The target is the ribonuclease VapC from the Terrabacteria group: MLVLDANVVLPACASDDGFARFSGEPLAAPPLMWSEVMAALHLGLTRRIIDREGAELSLQRLEGCPISTRSPRSLRREAWRIADVLGMGRTYDAEYLALASLLGCRLVTLDGRLRRGADSLGFVIGPEELGR

The starting nanobody, numbered sequentially along its chain: DVQLQESGGGSVQAGGSLTLSCTASGLNFSMYRHGWYRQAPGKERELIATIGFNININYKDSVQGRFIITRDNTGDNTKSTVTLQMNRLKPEDTAVYYCNTYRLATGTETWGQGTRVTVSS

This is the structural model for those sequences.
Amino acid sequence: MLVLDANVVLPACASDDGFARFSGEPLAAPPLMWSEVMAALHLGLTRRIIDREGAELSLQRLEGCPISTRSPRSLRREAWRIADVLGMGRTYDAEYLALASLLGCRLVTLDGRLRRGADSLGFVIGPEELGR
Amino acid sequence: DVQLQESGGGSVQAGGSLTLSCTASGLNFSMYRHGWYRQAPGKERELIATIGFNININYKDSVQGRFIITRDNTGDNTKSTVTLQMNRLKPEDTAVYYCNTYRLATGTETWGQGTRVTVSS
């Protein structure tokens, strides 16, 4: 089981096999992930980082991606606790941390500041650390 | 973290050519845009050319047809290179040229230190 940050899901939608690097592990994310990826895709189109055809293909891949949306009852309270303990000003990143904590699995993220800030939790990794 | 290193600046006579290079690392597993900006003395920094994740190229009108942006698509994170071929250079092209990347997934922007181009009359 892996929890994926939106910043991992977005580039995984860039190719047909972009989720293959997760080695067939069950993939999960909080509901927030979908909103964040949709916003980033549309921003990429608006800022001409990707063209319309590429954005549409990425959207199709997102819609068909192998990610289970998980929102256990304690998710919001756990996110609040983690944000408080780590001194985070906003709870958005803490929702990902909380889900990984509650599921007893790792969070995969490209956010170096999040990795350093949550290092004490011991379950936050980058994509380059898969297979450890 | 993304690291950028520019090279290829220098002095040239009007009508001449220069090639700028921007080597990037840390961009594998990303959707990103490379950009070239320039800043002439006493002027604001201006965007002159971009290349998007899937070969979406744009030029400022003043360089269209003279400047060519390309990207090496064969490297991994250790050898991703974007070049700016500058042809038929004019004295008004004299500026410090900056490489820039915008990484969509993280919303982060990284700048090179700049390379000076001087075009003599």

All structures and outcomes here are computed predictions, and none has been tested experimentally.

The first variant changes the binder's glycine 52, in CDR2, to leucine. In the starting design, our current lead, this glycine just grazes the target's Arg48 and Ile49. Against that lead, the prediction for leucine is far worse. No reliable binding mode emerges, possibly because CDR2 runs too close to the target loop here to admit a bulky side chain.

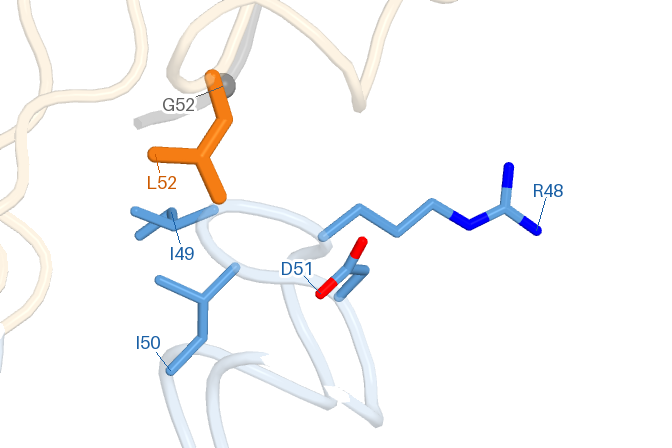
Glycine 52 (gray) to leucine (orange), with the variant laid onto the earlier pose and target residues Arg48, Ile49, Ile50 and Asp51 in blue. Here and below, any dashes link polar atoms that lie close in one sampled model; the text goes by what most predictions agree on, which may be fewer bonds.

In CDR3, alanine 105 to leucine enlarges a residue that rests against the target's Asn7. Relative to the current lead, this variant is predicted to bind far worse. The complex cannot be placed with confidence, and I suspect that a space suited to a methyl group cannot take a branched chain.

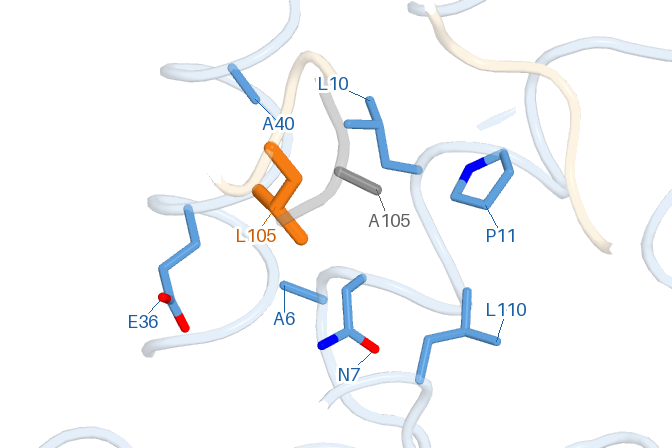
Alanine 105 to leucine, with target residues including Asn7, Leu10, Pro11 and Ala40.

Arginine 103 to proline alters a CDR3 residue that only brushes the target's Leu110. The modelled outcome is a large loss of binding, with no dependable pose. So slight a contact hardly explains this, but proline restricts the backbone and removes its amide hydrogen, which may distort the loop.

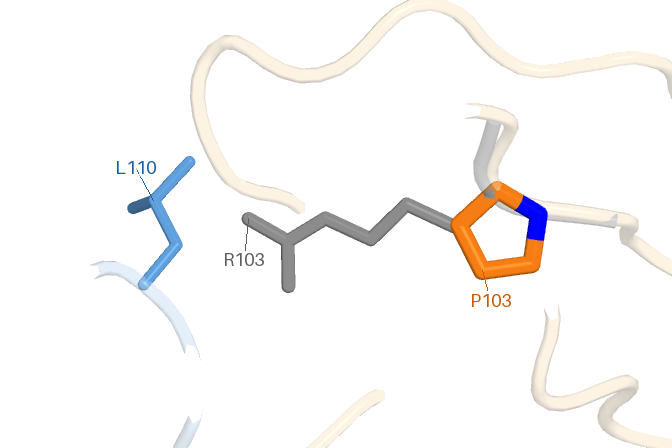
Arginine 103 to proline, beside the target's Leu110.

Next door, tyrosine 102 to leucine replaces a residue that hydrogen-bonds to the target's Arg47 and leans on its Ile49. Set against the current lead, the variant computes as far worse. It finds no convincing position on the target, suggesting that hydrophobicity alone cannot substitute for the reach and flat face of the ring.

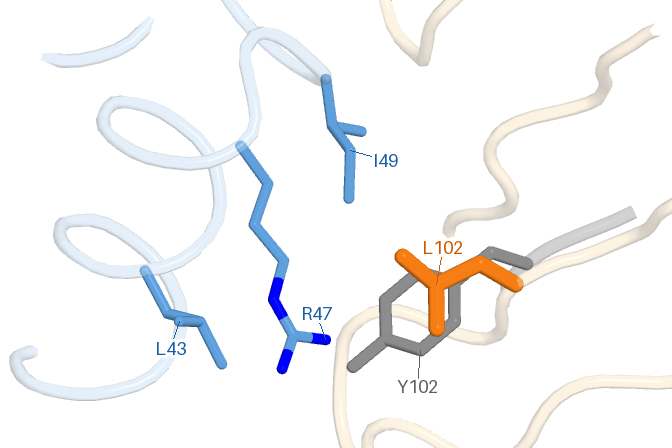
Tyrosine 102 to leucine, with the target's Leu43, Arg47 and Ile49.

Leucine 104 to threonine changes the CDR3 side chain nestled among the target's Leu10, Ala40, Gly44 and Ile49. Compared with the current lead, it is expected to bind far more weakly. The pose becomes uncertain. Threonine is shorter and partly polar, so it probably leaves this nonpolar hollow underfilled.

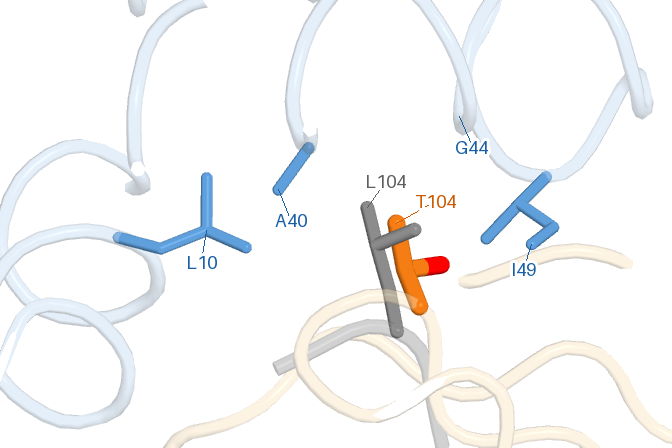
Leucine 104 to threonine, laid onto the earlier pose, with the target's Leu10, Ala40, Gly44 and Ile49.

Tyrosine 102 to glutamate puts an acid in place of the ring that meets the target's Arg47 and Ile49. The predicted result is a large drop in binding, and no trustworthy complex forms. Glutamate could in principle pair with arginine, but that apparently cannot make up for losing the ring against Ile49.

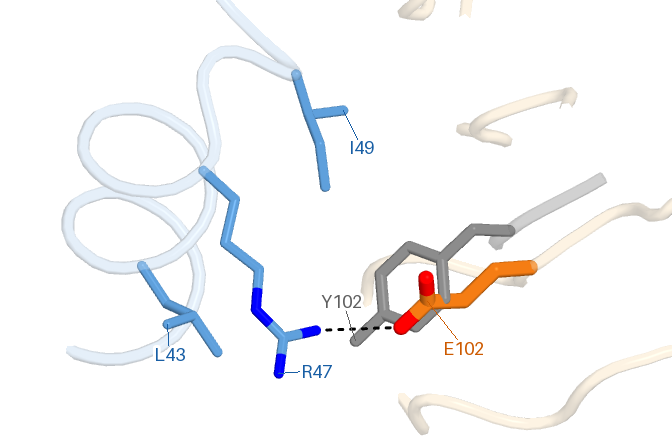
Tyrosine 102 to glutamate, with the target's Leu43, Arg47 and Ile49.

In CDR2, phenylalanine 53 to tyrosine adds a hydroxyl to a residue that contacts the target's Ala14 and Ile50 and makes a backbone-to-backbone hydrogen bond with its Ile49. Variant and current lead come out about equivalent in the prediction, so phenylalanine stays. All these contacts persist, and the hydroxyl seems to be tolerated without adding anything.

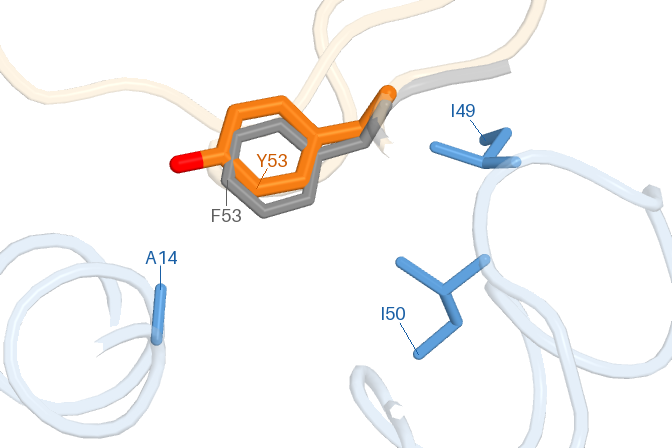
Phenylalanine 53 to tyrosine, with the target's Ala14, Ile49 and Ile50.

Phenylalanine 29 to serine, in CDR1, exchanges a ring that lies across the target's Val8, Pro11, Ala12, Arg21, Leu110 and Pro127. Relative to the current lead, predicted binding is worse. Serine only skims Pro11, and although the binder's Thr106 now meets the target's Asn7, that probably does not recover the nonpolar surface the ring buried.

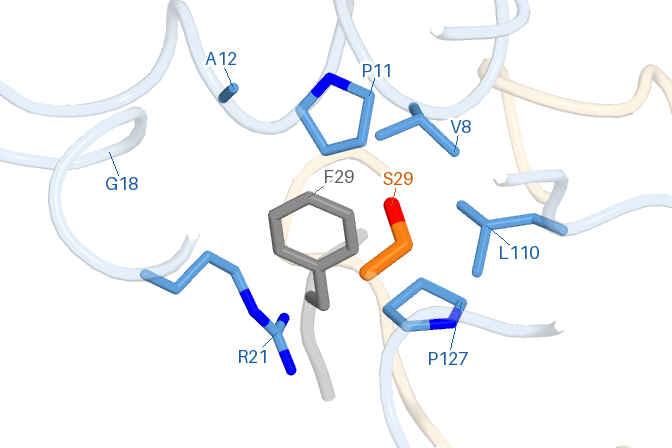
Phenylalanine 29 to serine, with target residues including Val8, Pro11, Arg21 and Leu110.

Arginine 33 to glycine removes a CDR1 side chain that lies against the target's Ile49. The computed outcome is a large loss of binding. There is no credible pose to inspect, but glycine would both uncover Ile49 and loosen the binder's backbone, and either could matter.

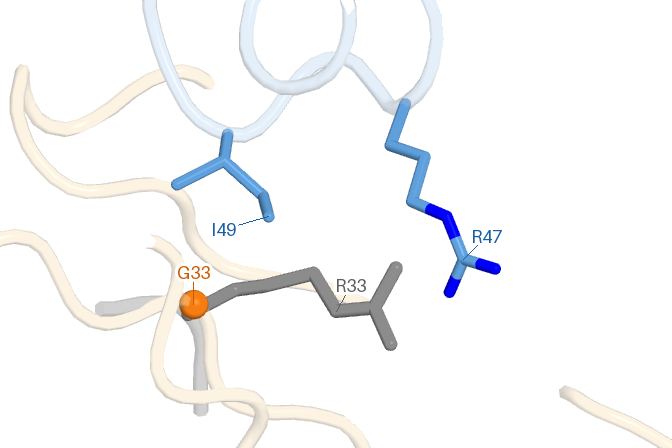
Arginine 33 to glycine, with the target's Arg47 and Ile49.

Still on the starting design, the next variant combines methionine 31 to phenylalanine and arginine 33 to glutamine in CDR1 with asparagine 58 to aspartate in CDR2. On the target, the methionine touches Leu10 and Ala14, the arginine touches Ile49, and the asparagine only just reaches Arg48. Against the current lead, the trio is predicted to be better, and it becomes the new lead.

Phe31 keeps the methionine's contacts and adds the target's Pro11, Leu41 and Ile50. Gln33 stays against Ile49 and hydrogen-bonds to the backbone of Arg48, whose side chain forms a salt bridge with Asp58. Elsewhere, the binder's Asn54 settles against the target's Asp51, while its Phe29 lets go of the target's Val8 and Ala12. Fuller hydrophobic packing and better polar pairing are both plausible reasons, but no single replacement can be credited.

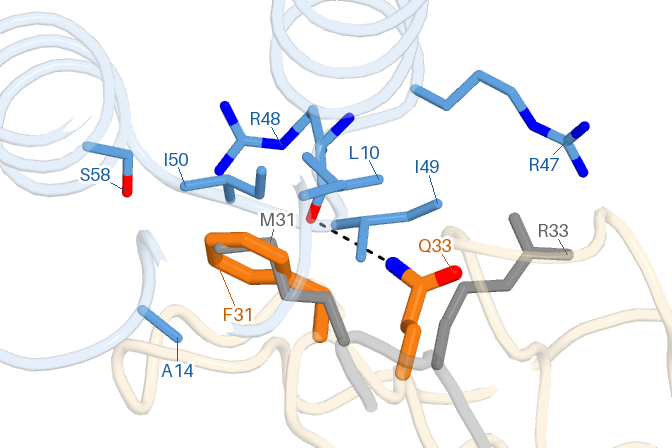
Methionine 31 to phenylalanine and arginine 33 to glutamine, with target residues including Leu10, Ala14, Arg48, Ile49 and Ile50.

Three CDR2 replacements come together: phenylalanine 53 to alanine, asparagine 54 to leucine and asparagine 56 to phenylalanine. The old residues hydrogen-bond to the target backbone at Ile49, Asp51 and Arg48 respectively, and the ring also touches the target's Ala14. Relative to the current lead, the variant is expected to bind worse. The nanobody adopts a different pose, with Ala53 against the target's Leu10 and Pro11, Leu54 against its Leu10, Leu41 and Ile50, and Phe56 against its Ala6, Asn7, Leu10 and Ala40. A greasier CDR2 seems to drift toward the nonpolar helices at the expense of its hydrogen bonds.

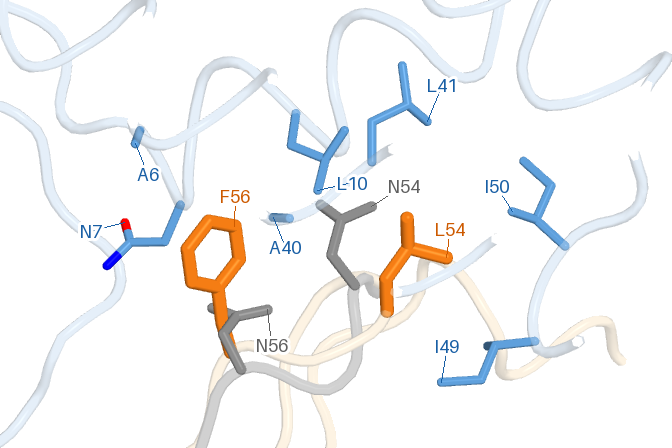
Asparagine 54 to leucine and asparagine 56 to phenylalanine, with the old binder laid onto the new pose near target residues including Asn7, Leu10, Leu41 and Ile50.

Another variant joins phenylalanine 53 to tryptophan, asparagine 56 to threonine and tyrosine 102 to phenylalanine. In the lead, Phe53 meets the target's Ala14 and Ile49, Asn56 bonds to its Arg48 backbone, and Tyr102 engages its Arg47 and Ile49. The modelled outcome is no real change in binding, so the lead stands. Trp53 keeps the backbone bond and lies against Ala14 and Ile49. Thr56 and Phe102 still touch their partners but without hydrogen bonds, and the binder's Leu104 gains the target's Leu43. Those bonds may be dispensable, or the added packing may offset their loss.

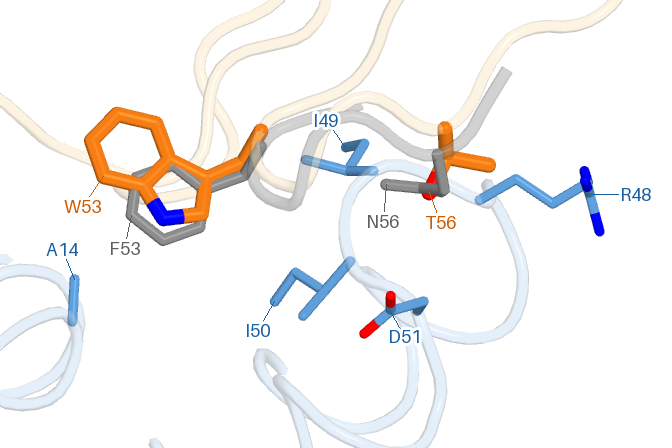
Asparagine 56 to threonine and phenylalanine 53 to tryptophan, with target residues including Ala14, Arg48 and Ile49.

Phenylalanine 53 to lysine puts a flexible, charged chain where the ring touches the target's Ala14 and the main chain bonds to its Ile49. Beside the current lead, lysine computes as worse. Only the backbone bond survives at this position. The binder's Asn54 also loses the target's Asp51, and Phe31 loses the target's Leu41, although CDR3 picks up some contacts. Since tyrosine and tryptophan are accommodated here, a ring may help seat the neighbouring residues.

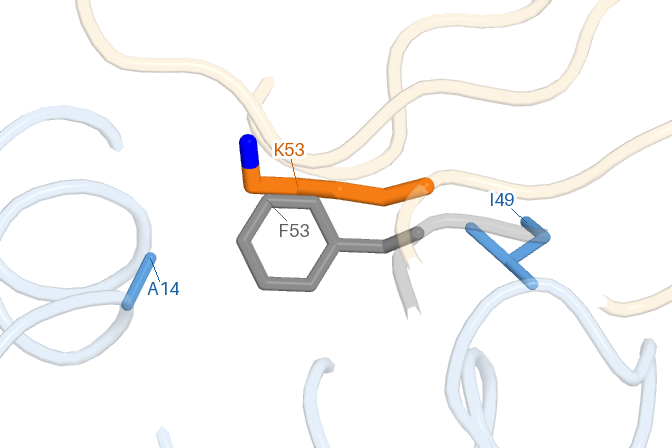
Phenylalanine 53 to lysine, with the target's Ala14 and Ile49.

Glycine 107 to lysine adds a side chain at a CDR3 position with no consistent target contact. Relative to the current lead, it is predicted to bind better, and it is carried forward. The lysine makes only glancing contact with the target's Leu43, too little to explain the gain. Replacing glycine might steady the loop, but that is conjecture.

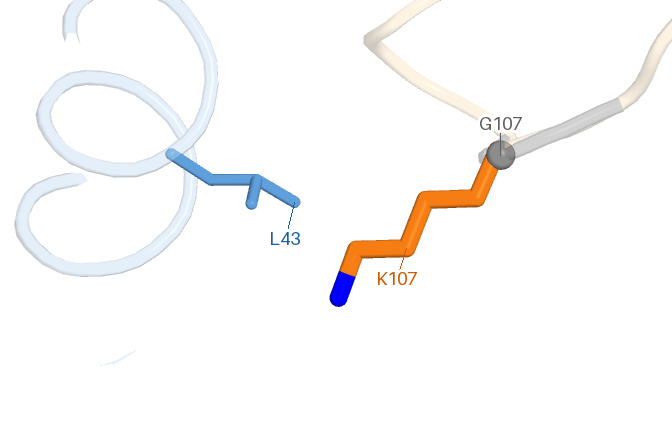
Glycine 107 to lysine, beside the target's Leu43.

Serine 30 to glutamate lengthens a CDR1 residue that lightly brushes the target's Pro11. The predicted outcome is a large gain in binding, and this variant takes over as the current lead. Glu30 now rests against Pro11, and the binder's Phe29 reaches the target's Ala14. The longer chain may seat CDR1 more snugly on that helix, though no salt bridge appears and these modest contacts explain the size of the gain only in part.

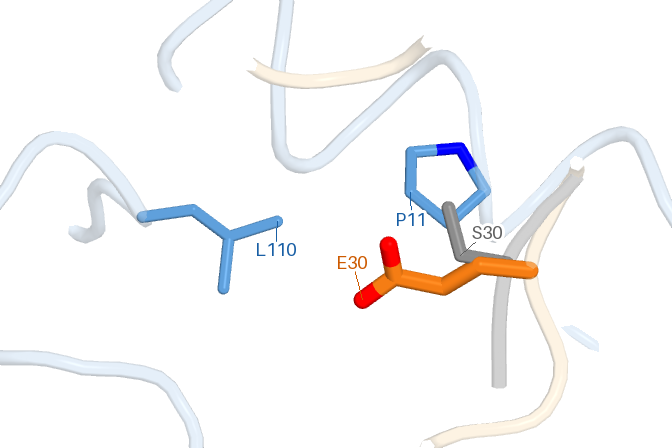
Serine 30 to glutamate, with the target's Pro11 and Leu110.

Asparagine 54 to leucine now comes on its own, at the CDR2 residue that touches the target's Asp51 and hydrogen-bonds to its backbone. Against the current lead, the prediction is worse. Leucine finds no lasting contact, and the binder's Gln33 loses its bond to the target's Arg48 backbone. The two side chains are similar in size, so the missing amide is the likely cause.

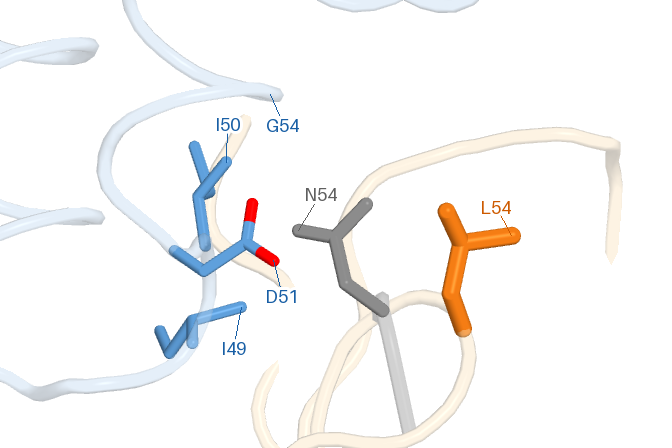
Asparagine 54 to leucine, with the target's Ile49, Ile50, Asp51 and Gly54.

Tyrosine 102 to asparagine swaps in a small amide for the CDR3 ring that bonds to the target's Arg47 and covers its Ile49. Relative to the current lead, expected binding is far worse. Asn102 scarcely reaches Ile49, and the binder's Asp58 loses its packing against the target's Arg48, though Phe29 gains the target's Pro11. Leucine and glutamate also fare badly here, while phenylalanine is tolerated in a combination, so the aromatic ring looks like the important feature.

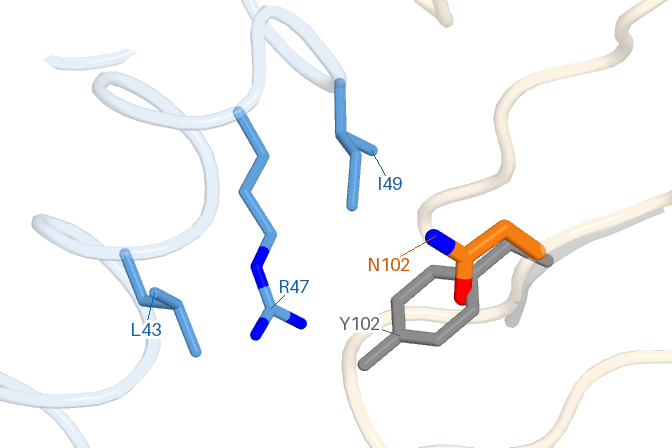
Tyrosine 102 to asparagine, with the target's Leu43, Arg47 and Ile49.

The best design overall carries serine 30 to glutamate, methionine 31 to phenylalanine, arginine 33 to glutamine, asparagine 58 to aspartate and glycine 107 to lysine. It is predicted to bind far better than the starting nanobody, and its interface is modelled with confidence.

Its sequence is: DVQLQESGGGSVQAGGSLTLSCTASGLNFEFYQHGWYRQAPGKERELIATIGFNINIDYKDSVQGRFIITRDNTGDNTKSTVTLQMNRLKPEDTAVYYCNTYRLATKTETWGQGTRVTVSS

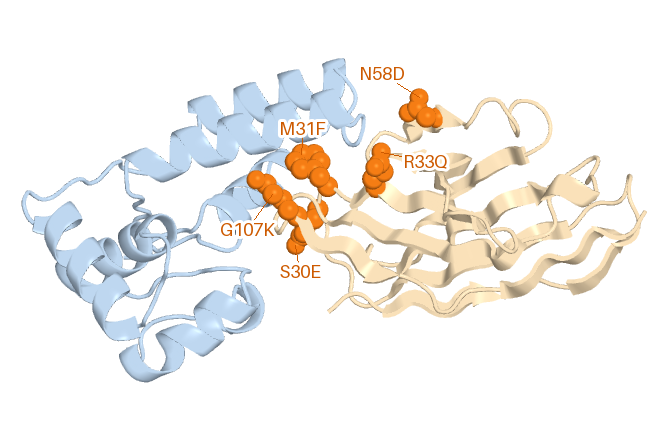
The whole final complex, with the target in pale blue, the binder in pale orange and the side chains that differ from the start as orange spheres.

The predictions favor a binder that covers the target's nonpolar helical surface while hydrogen-bonding along its stretch from Arg47 to Asp51. For the helices, that means hydrophobic side chains such as the binder's Phe29 and Leu104, with a small alanine at 105 and glutamate at 30 against the target's Pro11. Phe31, over the target's Leu10, Ala14 and Ile50, is favored as part of a set with Gln33, which bonds to the target backbone, and Asp58, which pairs with the target's Arg48.

Along that same stretch, the predictions favor aromatic rings at binder positions 53 and 102, with some latitude over which ring, and asparagine at 54 to meet the backbone of the target's Asp51. The binder's Asn56 adds another backbone bond but appears more negotiable. Lysine is preferred to glycine at 107, for reasons the contacts leave open.

They argue against bulky leucine at binder positions 52 and 105, proline at 103, glycine at 33, small polar residues at 29 and 104, nonaromatic residues at 53 and 102, and trading the hydrogen-bonding amides of CDR2 for hydrophobic bulk.